# An antibody Fv against an AlpA family regulator, side chain by side chain

The target was an AlpA family transcriptional regulator from Planctomycetota, possibly one domain of it: MAETLSPLMIDASEAARLIGVSKATWARMDSAGKVPAPVRLSAGCIRWRFAELSAWCAVGCPSRVEWEAANEQGGPPR

The starting Fv was: VH: QVQLQQSGPELVRPGVSVKISCKGSGHTSTSLAAHWVRQSHVKSLEWIGVILLNIDFTNYNQRFKGKATMTVDKSSSTAYLELARLTSEDSAIYYCSRNNILTGGLLEYWGQGTTLTVSS VL: DIMLTQSPLSLPVSLGDQASISCRSSQGLVDSDGDTYLEWYLQKPGQSPKLLIYKASNRASGVPDRFSGSGSGTDFILKISRVEAEDLGVYYCFQTFDERLTFGGGTKLEIK

Computed backbone of the complex, before any changes:
């Protein structure tokens, strides 16, 4: 079986590419709460979980507030 | 393979509005974004803006704010560009474009273009 | 806005020649991630533009290896090692560094 080559954690550049916007535009979407919150691995090292972005797209790309509210009721893992 | 089919050419009088459509087909998971670009004889290629199909977010080139309005119909994978109060300076070919997630460029798939002619 | 200035505006060549097209940016296009946010497009007569190069030097799928992109900072070059008839058209550079995306003015590659 060919393994999926998608990384588990992606940076802003990869997230922007997947959505189809510039990295600068992705940064503005993040600041505006239009996408899921990133995971901070260390100072200056911010990533998104590929699986989380995929699930978020599958339900219609809700705002960060709506996404987090739905995940709190479902018992979101860490 | 993604294909982008745009609405046909428009010949209009000054002062009216026009709405150009861009429908995606051949559905692969390429992007959630639709870009609009125009090409005139005077200014060549100009990026108009980007609209997301599933996210309430737009980013307009400041030069086109008040002239252009981008909307989407998520159910039909169709993006729209409306141009208001047309003048002869708005005559151009208008393209929609979307990226290919496999390459990293923003404007990989292009519609065929919609020629807008505003009579002088 | 980030201005992209291309030169020359018109480049007459004979088939088989090497061609070089320049794009100069009004500011640097290298981000803190080390990537350069400059793309090259070719528009053949009567067609929509097509992506050739992304991130300054990476060829898009299906682009022949006679096309190469190079440069850093503000100065970028697209080279065609052996021009073929199918390469004729207008070449545009395009920056994706900023929120407001901009094209260069174009360079027309044409037969002498």
């Amino acid at each position: 079986m060919a393994e999926t080559l998608s990384p588990l954690m992606i940076d802003a550049s990869e997230a922007a590419r997947l959505i189809g916007v510039s990295k600068a535009t992705w940064a503005r979407m993040d600041s505006a709460g239009k996408v899921p919150a990133p995971v901070r691995l260390s100072a200056g090292c911010i990533r998104w979980r590929f699986a989380e972005l995929s699930a978020w797209c599958a339900v219609g790309c809700p705002s960060r507030v709506e996404w987090e509210a739905a995940n709190e009721q479902g018992g979101p893992p860490r | 393979q993604v294909q982008l089919q745009q609405s046909g050419p428009e010949l209009v009088r000054p002062g009216v509005s026009v709405k150009i459509s861009c429908k995606g087909s051949g559905h692969t998971s390429t992007s959630l974004a639709a870009h609009w670009v125009r090409q005139s004889h005077v200014k060549s290629l100009e990026w108009i803006g980007v609209i997301l199909l599933n996210i309430d977010f737009t980013n307009y080139n400041q030069r086109f704010k008040g002239k252009a309005t981008m909307t989407v119909d998520k159910s039909s994978s169709t993006a729209y560009l409306e141009l208001a109060r047309l003048t002869s300076e708005d005559s151009a070919i208008y393209y929609c474009s979307r990226n290919n997630i496999l390459t990293g460029g923003l404007l990989e798939y292009w519609g065929q273009g919609t020629t807008l002619t505003v009579s002088s | 806005d980030i201005m992209l200035t291309q030169s020359p505006l018109s480049l007459p060549v004979s088939l088989g020649d090497q061609a070089s097209i320049s794009c100069r940016s009004s500011q640097g296009l290298v981000d803190s991630d080390g990537d350069t946010y400059l793309e090259w497009y070719l528009q053949k007569p009567g067609q929509s533009p097509k992506l050739l190069i992304y991130k300054a030097s990476n060829r898009a799928s299906g682009v022949p290896d006679r096309f190469s992109g190079s440069g850093s900072g503000t100065d970028f070059i697209l080279k065609i090692s052996r021009v073929e008839a199918e390469d004729l058209g207008v070449y545009y550079c395009f920056q994706t560094f900023d929120e407001r995306l901009t094209f260069g003015g174009g360079t027309k590659l044409e037969i002498k």

The site centered on target residues 17–29, with hydrophobic L18, I19, V21 and M29 among basic R17, K23 and R28. The heavy chain covered the hydrophobic part and reached target W56 and C61, while acidic light residues met target K23 and R28. Numbering is sequential along each chain, not by an antibody scheme. Every structure and binding verdict here was computed, not measured.

Each mutant was built on the incumbent, the best design so far, and its changes were kept only if it ranked higher.

## The basic side chains at target K23 and R17

The predicted effect of light D31→S + light F97→I on binding was unfavorable. Light 31 traded its salt bridge to target K23 for a hydrogen bond, and light 97 only grazed target A24 either way. Heavy N99 also lost its hydrogen bond to the target R17 backbone. Weaker polar contacts may have been the cost, but neither change was tested alone.

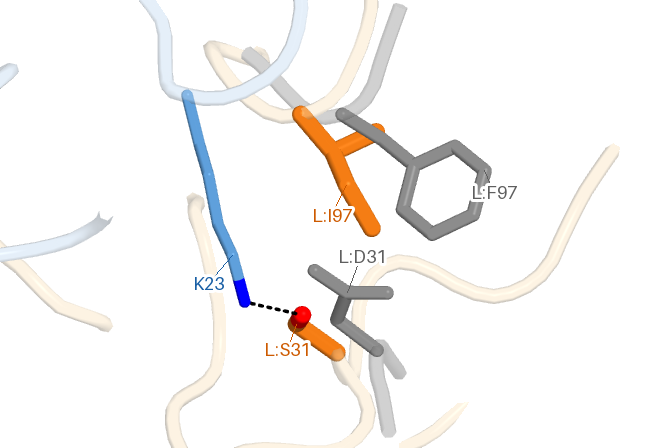
Light D31→S + light F97→I with target K23, showing old side chains in gray, new ones in orange and target residues in blue. These views use one predicted model apiece and draw its polar contacts as dashes; a bond that most other predictions lack is treated as absent in the text.

Heavy G104→N improved predicted binding and became the incumbent. Glycine had hardly reached target R17, whereas asparagine rested against it. Heavy I55 also gained contact with target K34, while heavy N59 lost its hydrogen bond to target T25. The benefit could have come from packing or from replacing a flexible glycine in the loop.

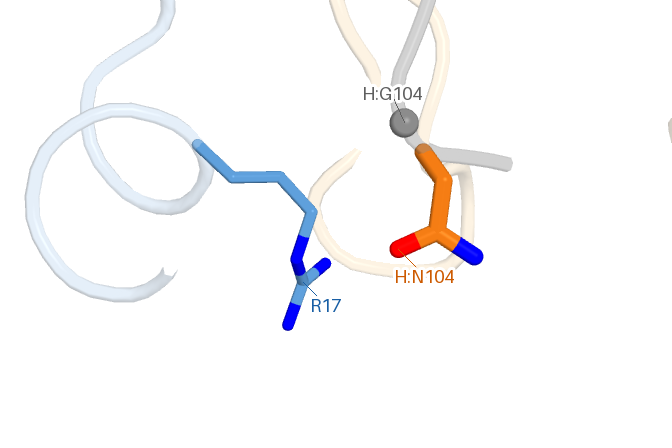
Heavy G104→N with target R17.

## Around target M29, S13 and G20

For heavy L52→N + light L101→I, modelling gave severely impaired binding. Heavy L52 had lain against target M29, and light L101 had only brushed target S22. The mutant had no reliable pose to inspect, though I would suspect the polar amide placed beside methionine.

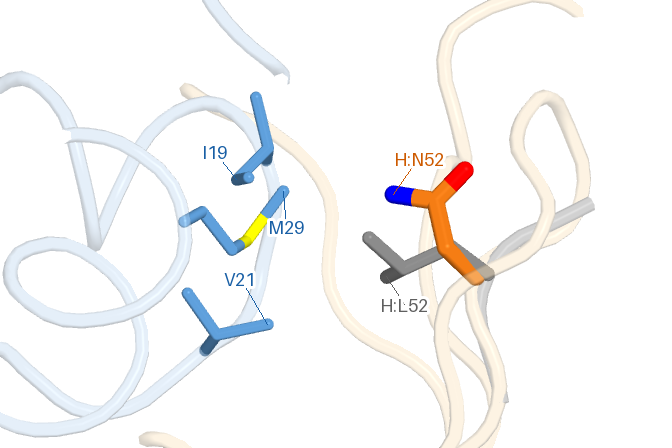
Heavy L52→N, laid onto the earlier design's pose, with target I19, V21 and M29.

The computed effect of heavy T30→D + light Y37→V was about nil, so the incumbent stayed. Heavy 30 lost a marginal contact with target L18, and light 37 lost its hydrogen bond to target S13. At target K23, the light D31 salt bridge gave way to a hydrogen bond from light S32. This edge seemed able to rearrange cheaply.

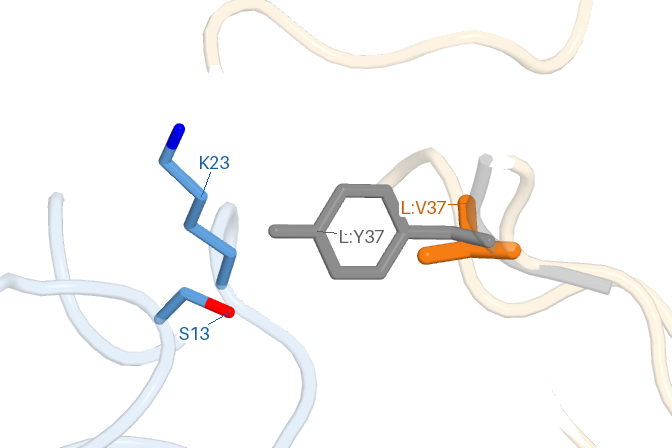
Light Y37→V with target S13 and K23.

Heavy H35→F sharply reduced predicted binding. Histidine had hydrogen-bonded to the target G20 backbone, and without it no convincing complex emerged. Phenylalanine is larger and cannot make that bond, so lost bonding, crowding or both were probably responsible.

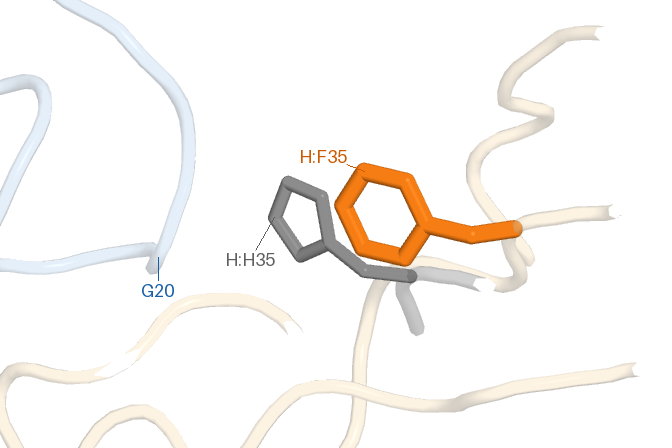
Heavy H35→F with target G20.

Heavy L32→F + light D98→F came back with far poorer modelled binding and no dependable pose. Heavy L32 had fitted against target I19 and C61, while the light D98 backbone had hydrogen-bonded to target S22. Either new ring might have disturbed the fit.

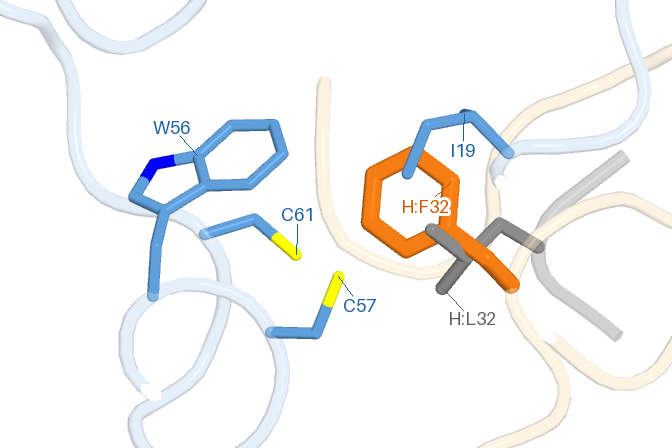
Heavy L32→F with target I19, W56, C57 and C61.

## Target R28 and the R17 backbone

The predicted effect of light E99→K was unfavorable. Glutamate had touched target A24 and formed a salt bridge with target R28. Lysine still reached that arginine but set positive charge against positive charge, the likely penalty. The light D98 backbone bond to target S22 disappeared too.

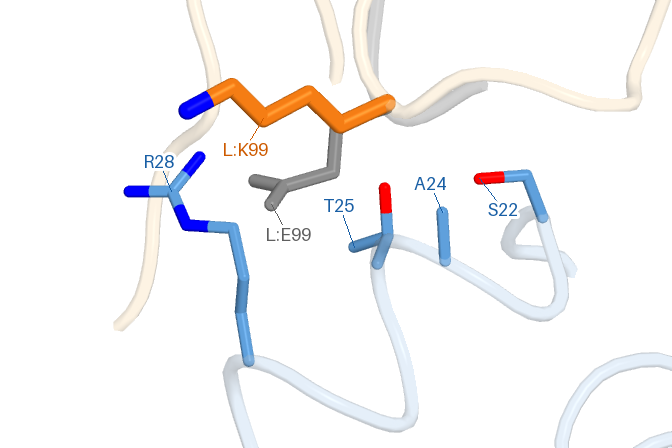
Light E99→K with target S22, A24, T25 and R28.

Relative to the incumbent, heavy L52→E + heavy N99→D greatly reduced computed binding. The old residues had contacted target M29 and hydrogen-bonded to the target R17 backbone, respectively. The mutant could not be placed with confidence. Burying a carboxylate is expensive, which could have hurt at either position.

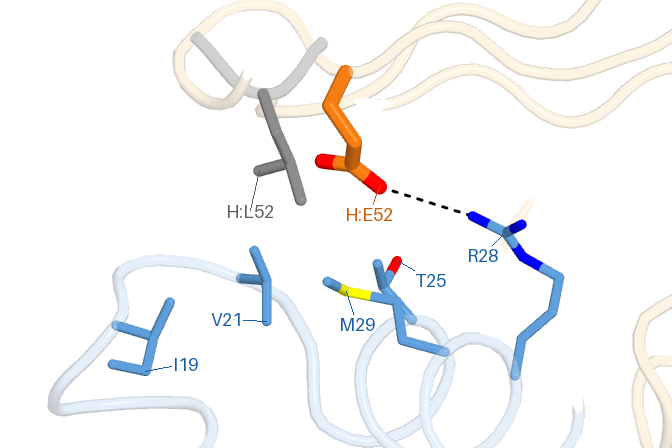
Heavy L52→E with target I19, V21, T25, R28 and M29.

Modelling heavy I101→Y + heavy N104→T gave essentially unaltered binding, and neither change was kept. Heavy 101 retained its backbone hydrogen bond to target R17 but left target L18, and heavy 104 no longer held steady contact. Those side-chain contacts apparently mattered little, casting doubt on packing as the reason asparagine had helped.

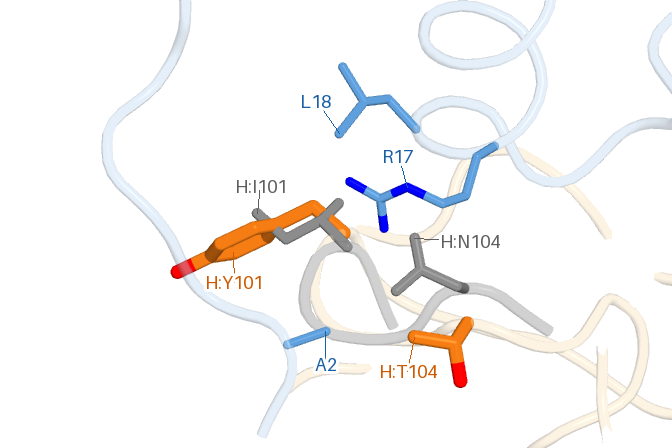
Heavy I101→Y + heavy N104→T with target A2, R17 and L18.

## The surface from target V21 to K34

The computed effect of heavy F57→Y + heavy L106→N was strongly unfavorable, leaving no trustworthy pose. Heavy F57 had covered target T25, R28 and M29, and heavy L106 had covered target G20 and V21. Both changes added polar groups where nonpolar side chains had packed, a plausible cause that could not be pinned on either one.

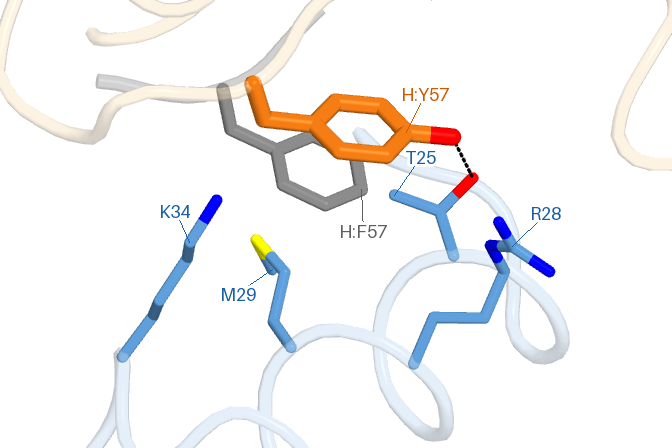
Heavy F57→Y with target T25, R28, M29 and K34.

Heavy L52→G + heavy F57→Q cut predicted binding drastically. Both original residues had leaned on target M29, and the mutant found no credible binding position. Removing the leucine side chain and the aromatic ring together probably stripped this patch of much of its hydrophobic cover.

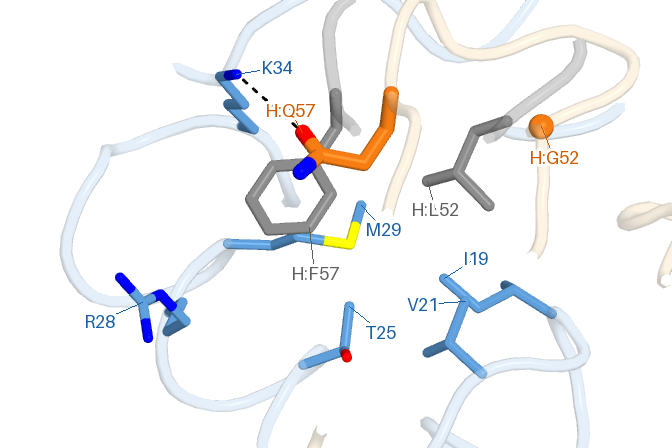
Heavy L52→G + heavy F57→Q with target I19, V21, T25, R28, M29 and K34.

For heavy N104→Q + light T96→R, modelled binding was about the same, and the incumbent stood. Glutamine did not keep the contact with target R17, and the new light arginine only skimmed target V21 and S22. Packing from heavy 104 again looked dispensable.

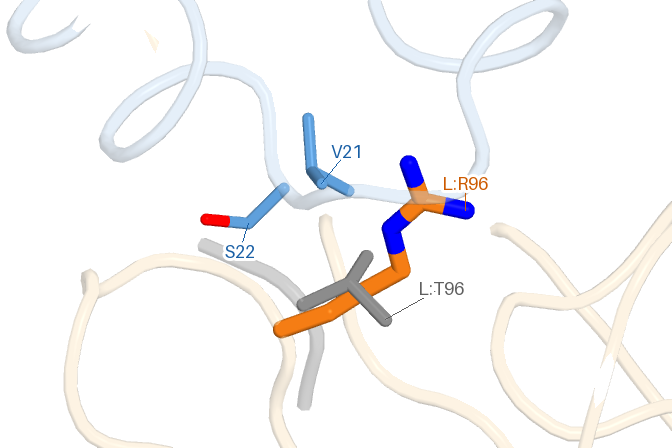
Light T96→R with target V21 and S22.

The predicted effect of heavy F57→W + light T96→I was favorable, and both changes were carried forward. Tryptophan kept the contacts with target T25, R28 and M29 and extended to target K34, while light 96 stayed at the fringe of target S22. Hydrogen bonds from heavy D56 to target K34 and heavy N59 to target R28 were lost. The broader ring may have outweighed them, although the light change could also have contributed.

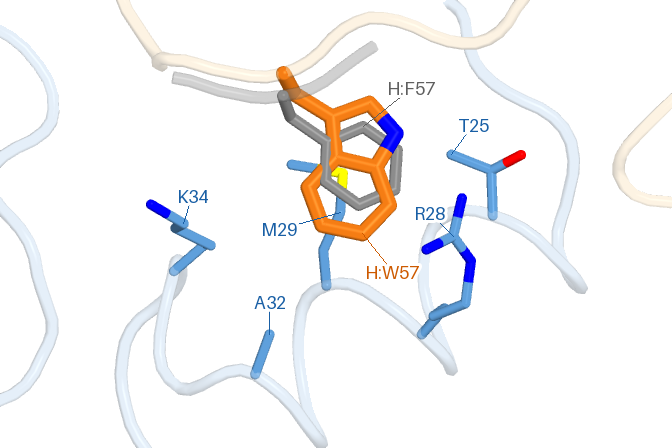
Heavy F57→W with target T25, R28, M29, A32 and K34.

## The target C61 side and the M29 patch

Heavy I55→M + heavy L106→I reduced computed binding. Heavy 55 still met target M29, K34, W56 and C61, and heavy 106 still met target G20 and V21. The contacts did not explain the drop.

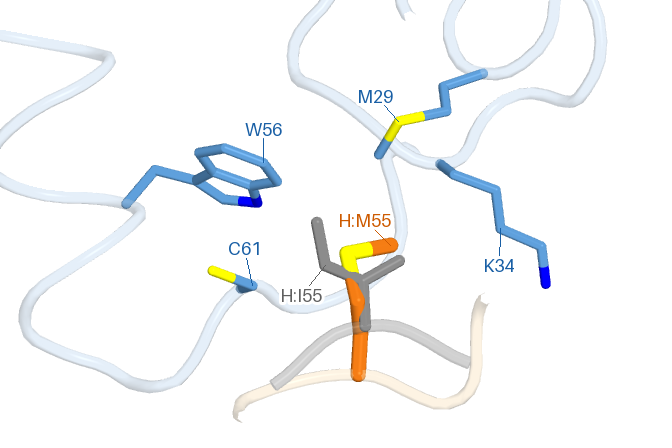
Heavy I55→M with target M29, K34, W56 and C61.

Modelling heavy L32→I + light Y37→D gave improved binding and a new incumbent. Heavy 32 stayed against target I19 and C61, while nearby heavy S29 gained contact with target C57, and heavy T30 with target L18 and C57. Light 37 lost its hydrogen bond to target S13, heavy I101 its backbone bond to target R17, and light D31 its salt bridge to target K23. Closer seating of CDR-H1 may have paid for those losses, but the credit belonged to the pair.

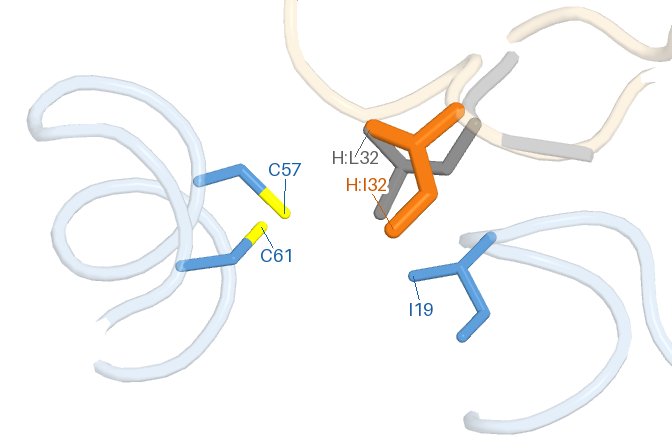
Heavy L32→I with target I19, C57 and C61.

The predicted effect of heavy W57→F + light I96→T, which restored the starting residues there, was strongly unfavorable. The smaller ring no longer reached target K34, light 96 remained peripheral, and the new heavy S29 and T30 contacts vanished. Hydrogen bonds formed from heavy D56 to target K34 and from heavy T58 and N59 to target R28, yet did not compensate. Packing seemed to count for more on this face.

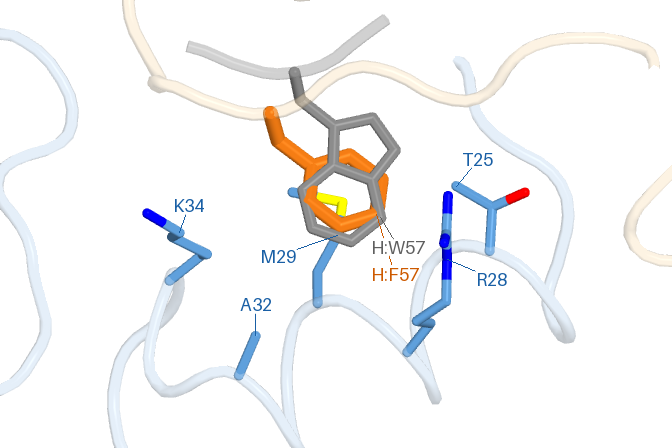
Heavy W57→F with target T25, R28, M29, A32 and K34.

## The whole interface

The best design carried heavy L32→I + heavy F57→W + heavy G104→N + light Y37→D + light T96→I. Its predicted binding was far better than the starting Fv's, and its interface was modelled with confidence.

Its sequence was: VH: QVQLQQSGPELVRPGVSVKISCKGSGHTSTSIAAHWVRQSHVKSLEWIGVILLNIDWTNYNQRFKGKATMTVDKSSSTAYLELARLTSEDSAIYYCSRNNILTNGLLEYWGQGTTLTVSS VL: DIMLTQSPLSLPVSLGDQASISCRSSQGLVDSDGDTDLEWYLQKPGQSPKLLIYKASNRASGVPDRFSGSGSGTDFILKISRVEAEDLGVYYCFQIFDERLTFGGGTKLEIK

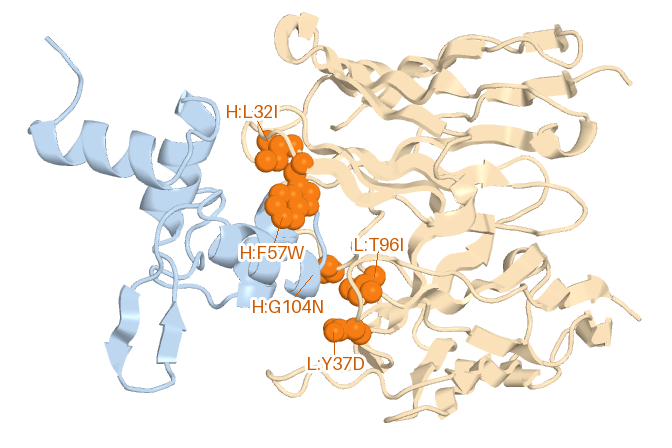
The final complex, with the target in pale blue, the binder in pale orange and side chains that differ from the start as orange spheres.

The predictions favored a hydrophobic heavy-chain core: L52, I55 and W57 around target M29, I32 against target I19 and C61, and L106 over target G20 and V21. Within it, they favored polar heavy H35 and N99, which hydrogen-bonded to the target backbone. At the rim, they favored acidic light E99 opposite target R28, and the best design kept light D31 and D33 beside target K23. Asparagine beat glycine at heavy 104, while the light Y37 hydrogen bond was expendable.

Only heavy 35, heavy 104 and light 99 were changed alone, so the other preferences rested on pairs or on contacts. With that caveat, the predictions argued against polar replacements at heavy 52, 57 and 106, phenylalanine at heavy 32, heavy 35 or light 98, and positive charge facing target R28.